Substitutions in a minibinder against a bacterial methylesterase

The target was the bacterial protein-glutamate methylesterase/protein-glutamine glutaminase.

Target sequence: MSIENKITVVLVDDSSVIRGALARIIETDPNIEIVASVSNGEMAVSMAANKKPDVMILDIEMPVMDGLTALPKILEKSPKTKVVMFSALTAKGADTTIKAMALGAVECIVKPASSQDTGPGSEFHRYITGLINTLGGAHLLHTQPTRDDSKASPKQRDLPSPRTRSSGTFVHPEILAIGSSTGGPQALFKVLKNVGTVNIPIVITQHMPATFTKILAEHISQHANMPAQEGEDGMLVENGHIYVAPGGKHMGFKKENGALVVKLNDDAPENFCKPAVDVMMRSLVEIYQNKILCVILTGMGQDGLIGARQLHQLGGRILAQDKETSVVWGMPGAVATAEICDQILPIDDIGPAIKKIIG

Starting binder sequence: MSEEELRRLQERLKSEFSDLIDEDRFVVNVYDGKLYLLLMVDPSDERDREIAERLISILRRYEDHAKFEWFKGDLIVEIRADR

Co-folded model of the target and the binder:
Amino acid sequence: MSIENKITVVLVDDSSVIRGALARIIETDPNIEIVASVSNGEMAVSMAANKKPDVMILDIEMPVMDGLTALPKILEKSPKTKVVMFSALTAKGADTTIKAMALGAVECIVKPASSQDTGPGSEFHRYITGLINTLGGAHLLHTQPTRDDSKASPKQRDLPSPRTRSSGTFVHPEILAIGSSTGGPQALFKVLKNVGTVNIPIVITQHMPATFTKILAEHISQHANMPAQEGEDGMLVENGHIYVAPGGKHMGFKKENGALVVKLNDDAPENFCKPAVDVMMRSLVEIYQNKILCVILTGMGQDGLIGARQLHQLGGRILAQDKETSVVWGMPGAVATAEICDQILPIDDIGPAIKKIIG
Amino acid sequence: MSEEELRRLQERLKSEFSDLIDEDRFVVNVYDGKLYLLLMVDPSDERDREIAERLISILRRYEDHAKFEWFKGDLIVEIRADR
């Protein structure tokens, strides 16, 4: 009897050279097995049905059926498969990738500029194998032998945190801050659609590279009932508007002549992220003290934990996405494990909870 | 070799194989002057081996226009028209 559980991966790209290069990189990790390698979206749908892989790396532009068309069909055949888009660093590639994320893709990999950037030991190699292990590990944990499910009781998601509330009913947030990473764009679309309109600013740090965050803001504007834009240095932060941190920079804030404005900086990555949620939160805490509602959605790592702890010490309010609905229960899991959350909720309940808090 | 010939090959392959193997394991398309084919084979299954051998026999006459790729029992074929 085999006791080895490898993370299964399907590669989908019309270039056999690219599929070969990816396979060589990915198979260096003994926990990962490439179970299929195919050249178009229709073949990918067949592989989803037959292999039910843990992870599928899906190119966008392919003959016969492109990745955007294939994606909903793949998820219909294999709903538990985590689909990662393989995208060019262009405005068109970013737009298509964000659309795919709205349809259920969980992350993207930006195609490297040169095949030499994909060699063993490269930054790309470490990134792609780390991502696959995280996505496959979350899946494997979900399918492991029985644990007592009462620890993840649904009742907790319907109740405010029983932790200490230093007059929490009298603290009305003046700003909403949202942090997310892997699986974040779809989570953001769901939350912001359900929030409707609120008369405070919403500021977002989603871990994404430059170019992608501007396109993300445009898609958020389409899904939300409030205008959204990528933050620019010196930009006025207005009530009823949504601001997305630009990829490649950190987004903070300052008061200037009685108005809140965006202050970007090029400081080093924090928590291996740029933009980082902790940079945004630290800036906000300095200005708003406890009048912040902080929401941590699905994502890898624990960016946002330090800022959330600081906010909690001041009596501010924190919501986290629950494990069941998170693609990766890393960032929300970190704040939940620290026992600083007012509520830990399934994704569909977060928007209504925000609206109840803000009014 | 013409795109019309590729479409006739596609029709033949569908006629001969669609009742023999699950549709999720056999894919044939003609697109932009190329035929794209996937056949998934369990090498331990005698019927699957027979299906694969029959398919390969048909495709041999096109081998000068074809690229064959094997991956862990899966066969991917592209056959291109001359124009």
């Amino acid at each position: 009897m085999s006791i080895e559980n490898k993370i299964t991966v399907v590669l989908v790209d019309d270039s056999s050279v690219i599929r070969g290069a990816l396979a060589r990189i990915i198979e260096t990790d003994p926990n990962i097995e490439i179970v299929a390698s195919v050249s178009n979206g229709e073949m990918a749908v067949s592989m989803a049905a037959n292999k039910k892989p843990d992870v599928m790396i899906l190119d966008i532009e392919m003959p016969v059926m492109d990745g955007l068309t294939a994606l909903p069909k793949i998820l219909e055949k294999s709903p538990k498969t985590k689909v990662v888009m393989f995208s060019a660093l262009t405005a068109k590639g970013a737009d298509t990738t964000i659309k795919a994320m709205a349809l259920g893709a969980v992350e993207c990999i930006v195609k490297p500029a040169s095949s030499q950037d994909t060699g063993p030991g490269s930054e790309f190699h470490r990134y792609i194998t780390g991502l696959i292990n995280t996505l496959g590990g979350a899946h494997l944990l979900h399918t492991q032998p029985t644990r007592d499910d009462s620890k993840a009781s649904p009742k907790q998601r319907d109740l405010p945190s029983p932790r200490t509330r230093s007059s929490g009913t009298f603290v009305h947030p003046e700003i909403l801050a949202i942090g997310s990473s892997t699986g974040g764009p779809q989570a953001l679309f769901k939350v912001l659609k359900n929030v409707g309109t609120v008369n405070i600013p919403i500021v977002i740090t989603q871990h994404m590279p430059a170019t992608f965050t501007k396109i993300l803001a445009e898609h958020i504007s389409q899904h939300a009932n409030m205008p959204a834009q990528e933050g620019e240095d010196g930009m006025l932060v207005e009530n009823g508007h949504i601001y997305v941190a630009p990829g490649g920079k950190h987004m903070g804030f300052k008061k200037e002549n009685g108005a809140l404005v965006v202050k970007l900086n090029d400081d080093a990555p924090e928590n291996f992220c740029k933009p980082a949620v902790d940079v945004m939160m630290r800036s906000l805490v300095e200005i708003y003290q406890n009048k912040i509602l902080c929401v941590i959605l699905t994502g890898m790592g624990q960016d946002g934990l330090i800022g959330a702890r600081q906010l909690h010490q001041l009596g501010g309010r924190i919501l986290a996405q629950d494990k069941e609905t998170s693609v990766v229960w890393g960032m929300p899991g970190a704040v939940a494990t620290a026992e600083i959350c007012d509520q830990i909720l399934p994704i569909d309940d977060i928007g209504p909870a925000i609206k109840k808090i803000i009014g | 070799m013409s795109e019309e010939e590729l479409r006739r090959l596609q029709e033949r392959l569908k006629s001969e194989f669609s009742d023999l193997i699950d549709e999720d394991r056999f894919v044939v398309n003609v697109y932009d002057g190329k035929l794209y084919l996937l056949l998934m084979v369990d090498p331990s299954d005698e019927r699957d081996r027979e299906i694969a051998e029959r398919l390969i026999s048909i495709l041999r006459r096109y081998e000068d226009h074809a690229k064959f790729e094997w991956f862990k029992g899966d066969l991917i074929v592209e056959i291109r028209a001359d124009r």

Every structure and every effect on binding was computed rather than measured, and reflects how a predictive model judged the interface.

The first candidate, Lys72→Met in a binder loop, was predicted to destabilize the complex severely. The lysine had formed a salt bridge with target Glu27 and a hydrogen bond to the backbone of target Ile34. A methionine side chain can make neither, which may explain the loss, but the new complex was modelled too uncertainly to interpret. Lys72 was kept.

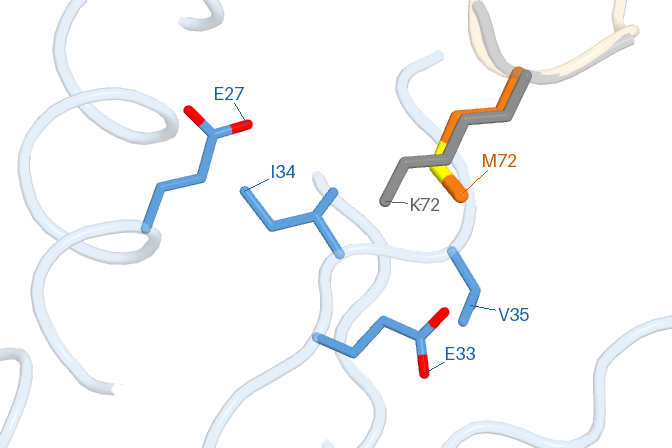
Lys72→Met, with the old side chain in gray, the new one in orange, and target Glu27, Glu33, Ile34 and Val35 in blue. These views use one predicted model apiece and draw its polar contacts as dashes; the text follows the consensus of the predictions, so the two can differ.

Asp74→His, in the binder's fourth strand, reduced predicted binding. Aspartate had only grazed the target, whereas histidine lay against its Ala36, Ser37 and Met47 and hydrogen-bonded to the Ser37 backbone. These added contacts did not explain the decline, and the substitution was dropped.

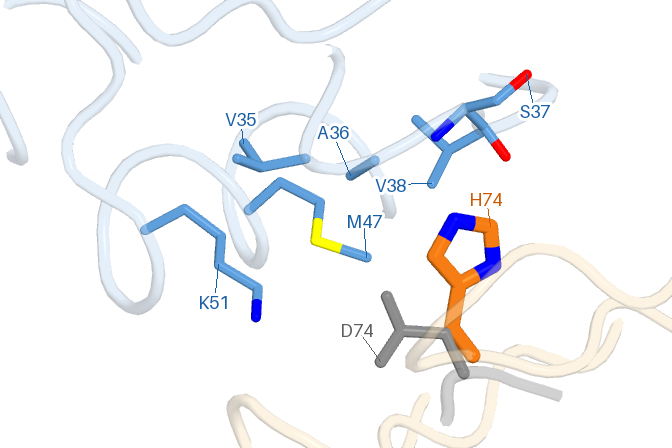
Asp74→His beside target Ala36, Ser37, Met47 and Lys51.

Glu69→Asp, in the third strand, was predicted to be harmful. Both acids formed a salt bridge with target Arg19, and binder Asp74 gained one with target Lys51. The shorter aspartate may have met the arginine at a less favorable angle, so that preserving the charge was not enough. Glutamate stayed.

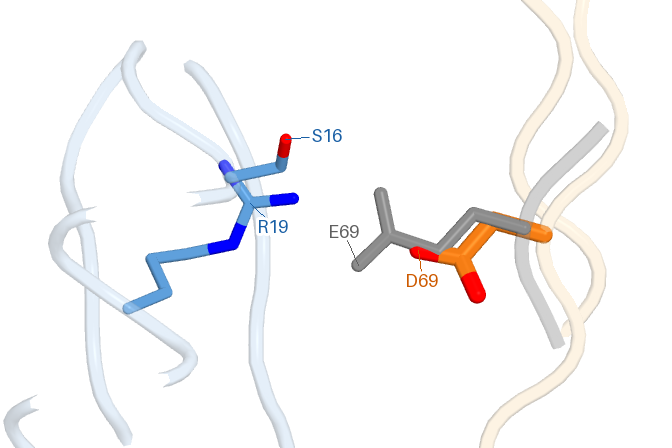
Glu69→Asp near target Ser16 and Arg19.

With Tyr36→Met in its second strand, the binder was predicted to bind worse. The tyrosine had rested on target Pro63 and Val64, while methionine only brushed Val64 and its surroundings. Aromatic rings often stack well on proline, and losing that fit probably outweighed new salt bridges from binder Asp24 and Asp74 to target Lys77 and Lys51, respectively. The starting design remained the parent sequence.

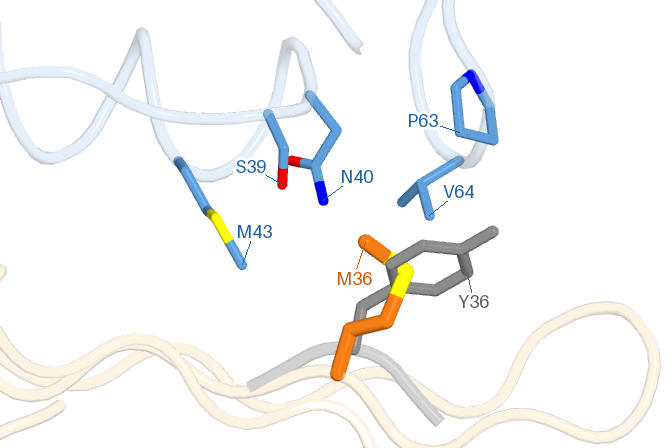
Tyr36→Met with target Met43, Pro63 and Val64.

Asn29→Ser, in the first strand, was predicted to stabilize the complex. Like asparagine, serine hydrogen-bonded to target Glu42 and touched target Val64, so the contacts offered no clear explanation. A shorter side chain may have given up less freedom in making the same bond. This candidate became the parent sequence.

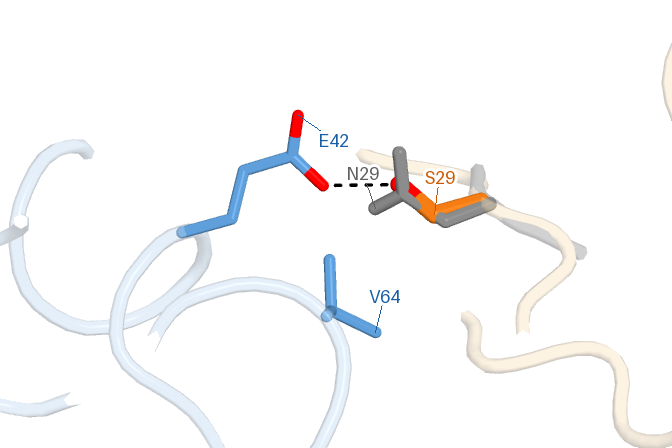
Asn29→Ser next to target Glu42 and Val64.

The candidate carrying Asp74→Tyr was predicted to bind much worse. In the new parent sequence, the aspartate leaned on target Met47. Tyrosine kept that contact, reached target Ala36 and hydrogen-bonded to the backbone of target Ser37. However, binder Phe71 lost target Ile34 and Ala36, and binder Leu38 lost target Val38. Together with the histidine result, this suggested that a ring fitted poorly here despite making contacts of its own. Asp74 was retained.

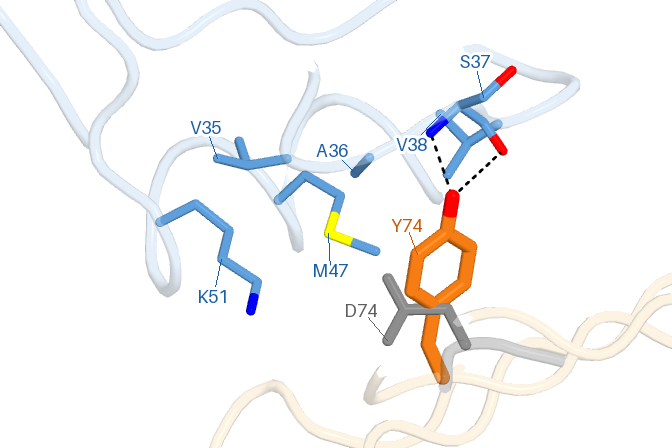
Asp74→Tyr among target Ala36, Ser37, Val38 and Met47.

Predicted binding was reduced by Met40→Tyr in the second strand. Methionine had lain along a target helix at Ser46, Met47 and Asn50. Tyrosine exchanged Ser46 for Lys51, while binder Asp74 left Met47 for a salt bridge with that lysine. The flexible methionine may have followed the helical surface better than a rigid ring, and it was kept.

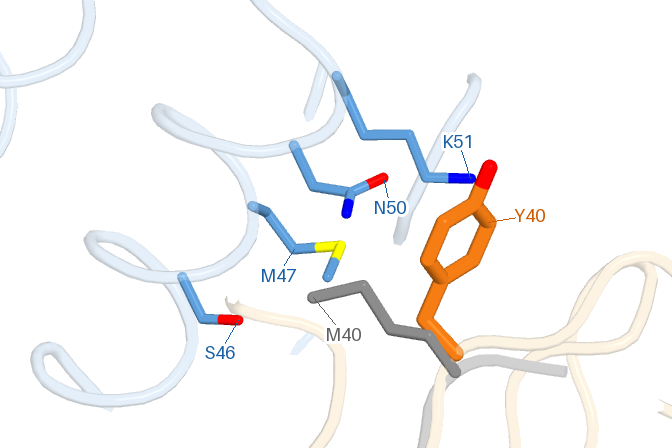
Met40→Tyr alongside target Ser46, Met47, Asn50 and Lys51.

Glu69→Asp, now in the Ser29 parent sequence, was again predicted to destabilize the complex. This time the salt bridge to target Arg19 disappeared, leaving the aspartate without a lasting partner, as might be expected if reach mattered. Binder Leu38 also lost target Val38, although binder Asp74 paired with target Lys51. The substitution was discarded.

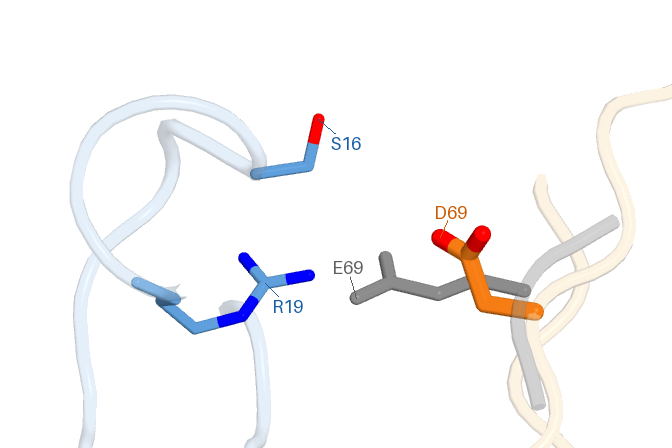
Glu69→Asp with target Ser16 and Arg19.

Ser2→Thr, in a loop at the binder's amino terminus, left predicted binding essentially unchanged. Neither residue made sustained contact with the target, so the extra methyl group presumably had little to act on. The parent sequence kept serine.

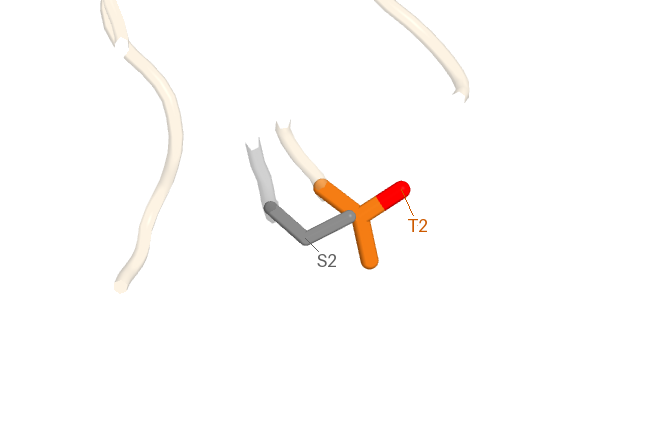
Ser2→Thr, with no target residue near enough to show.

Val27→Trp, in the first strand, was predicted to be very harmful. Valine had simply sat against target Glu42. Tryptophan added a hydrogen bond to it and spread onto target Met43 and Val64, but binder Ser29 lost both Glu42 and Val64. Binder Leu38 also lost target Val38, while binder Asp74 gained the salt bridge to target Lys51. The bulky indole seemed to win its contacts at its neighbors' expense, and valine stayed.

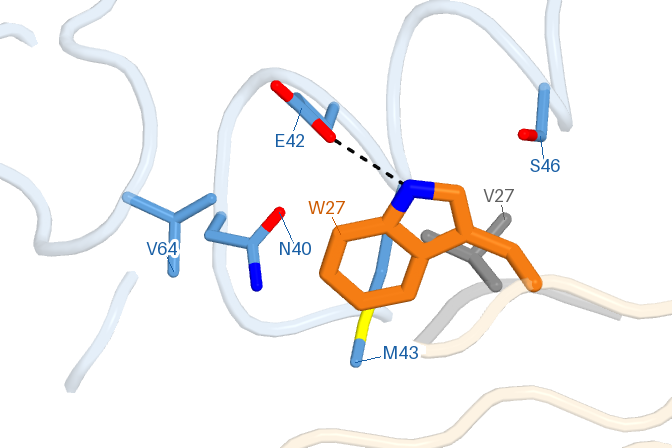
Val27→Trp facing target Glu42, Met43 and Val64.

Phe71→Ser, in the third strand, sharply reduced predicted binding. The phenylalanine had covered target Ile34, Val35, Ala36 and Ser37, and serine held on to none of them. Binder Leu38 lost target Val38 as well. New polar links, from the binder's Asp24 backbone to target Asn50 and from its Asp74 to target Lys51, apparently could not replace the burial of this largely nonpolar patch. Phe71 was retained.

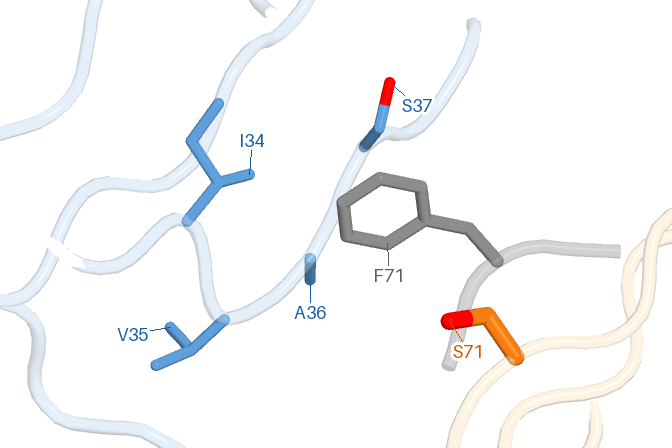
Phe71→Ser over target Ile34, Val35, Ala36 and Ser37.

Arg25→Glu, in a binder loop, was predicted to be harmless but brought no clear gain. Arginine had hardly reached target Asn50, whereas glutamate hydrogen-bonded to it, and binder Leu38 slipped off target Val38. Either these changes offset each other or both mattered little. The charge reversal was not carried forward.

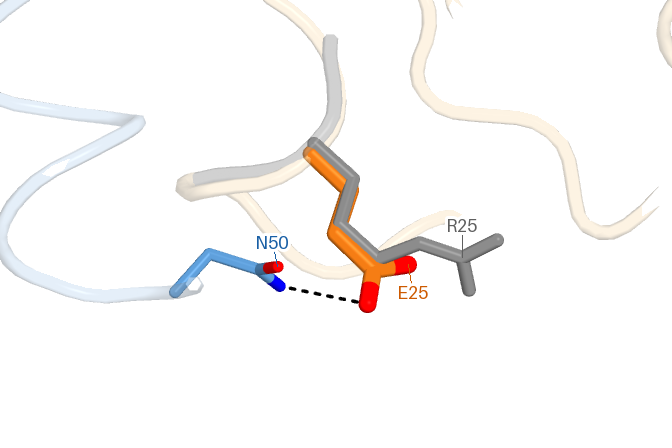
Arg25→Glu beside target Asn50.

The Glu69→Gln candidate was predicted to bind worse. Glutamine has the length of glutamate without its charge, and the salt bridge to target Arg19 dwindled to a faint touch. Binder Leu38 and Ile76 lost target Val38 and Met43, respectively, while binder Asp74 again paired with target Lys51. Read with the aspartate candidates, this implied that position 69 needed both charge and reach, and glutamate remained.

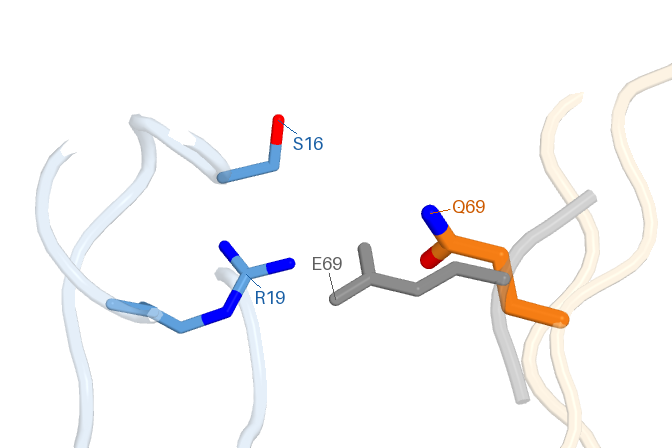
Glu69→Gln near target Ser16 and Arg19.

Ile76→Gln, in the fourth strand, improved predicted binding. Glutamine preserved the isoleucine's packing against target Val38 and Met43. It also added hydrogen bonds to the backbone of target Ser37 and Ser39 and to the Ser39 side chain. Its methylene groups probably supplied enough nonpolar contact while its amide satisfied polar groups that isoleucine could not. This candidate, carrying Ser29 and Gln76, became the parent sequence.

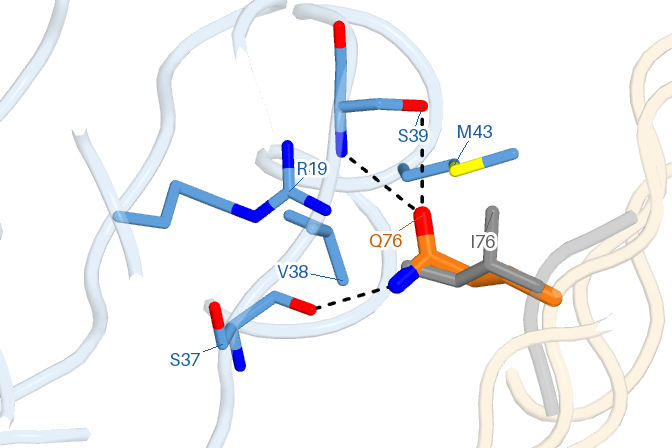
Ile76→Gln among target Ser37, Val38, Ser39 and Met43.

Phe71→Trp was predicted to be harmful. Tryptophan still covered target Ile34, Ala36 and Ser37 but no longer Val35, and binder Leu38 lost target Val38. Since serine had also fared poorly, the patch appeared to suit a ring the size of phenylalanine, which was kept.

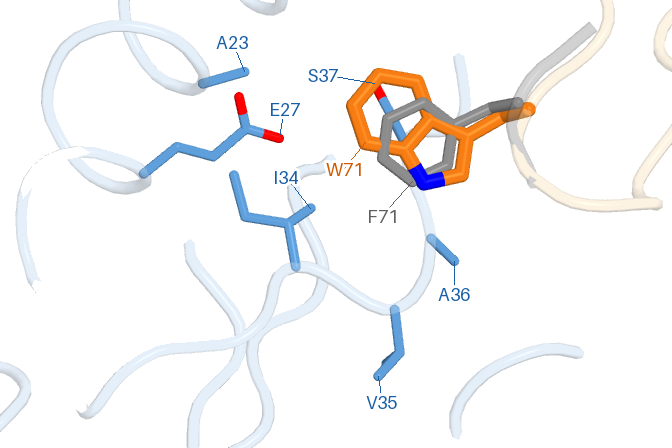
Phe71→Trp with target Ile34, Val35, Ala36 and Ser37.

Predicted binding was about the same with Val27→Pro. Proline kept the contact with target Glu42 and added target Ser46. Nearby, binder Asp24 gained a backbone hydrogen bond to Ser46, and binder Met40 shifted from Ser46 to target Lys51. Proline often disrupts strands, but its compactness may have made it acceptable where tryptophan was not. The parent sequence kept valine.

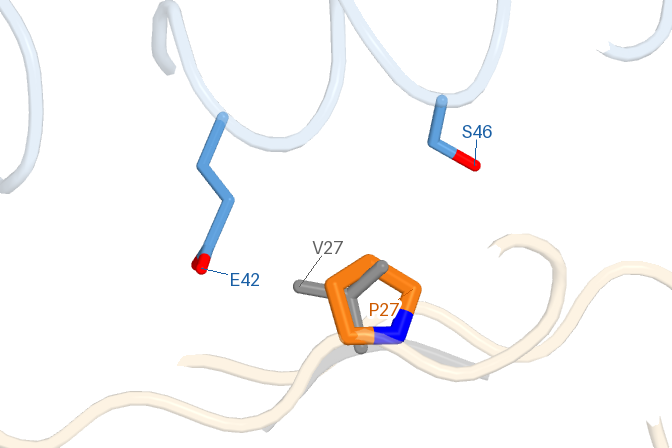
Val27→Pro next to target Glu42 and Ser46.

The best design overall was Asn29→Ser/Ile76→Gln. It was predicted to bind far better than the starting binder, and its interface was modelled with confidence.

Final binder sequence: MSEEELRRLQERLKSEFSDLIDEDRFVVSVYDGKLYLLLMVDPSDERDREIAERLISILRRYEDHAKFEWFKGDLQVEIRADR

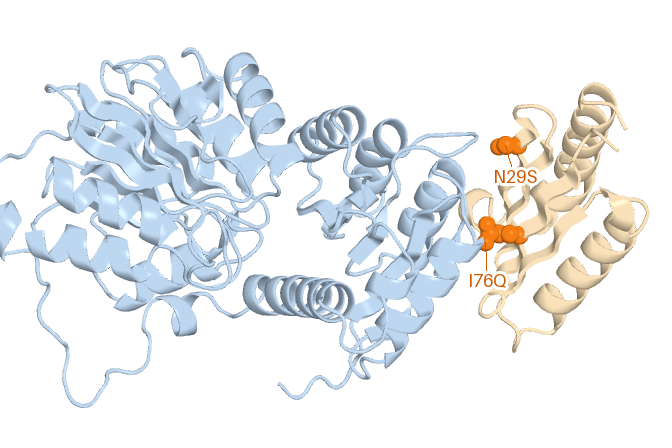
The final complex, with the target in pale blue, the binder in pale orange, and the Asn29→Ser/Ile76→Gln side chains as orange spheres.

Taken together, the predictions favored binder strands that combined fitted nonpolar packing with well-placed polar groups. The packing came from Phe71 on target Ile34 to Ser37, Tyr36 on target Pro63 and Val64, and a flexible Met40 along the target helix around Met47. Binder Tyr31 and Leu38 also lay against the target, although neither was varied. Among polar residues, the predictions preferred a small hydrogen-bond donor at binder position 29 for target Glu42, a full-length acid at 69 for target Arg19, lysine at 72 for the target's Ile34 backbone, and glutamine at 76 for target Ser37 and Ser39.

The predictions disfavored bulky rings at binder positions 27, 40 and 74, methionine at 36 or 72, a much smaller or a larger residue at 71, and a shortened or neutral one at 69. Extra contacts alone were a poor guide, as the salt bridge to target Lys51 appeared repeatedly in candidates predicted to bind worse. The favored substitutions kept the contacts their positions already made, either with a smaller side chain or with added hydrogen bonds.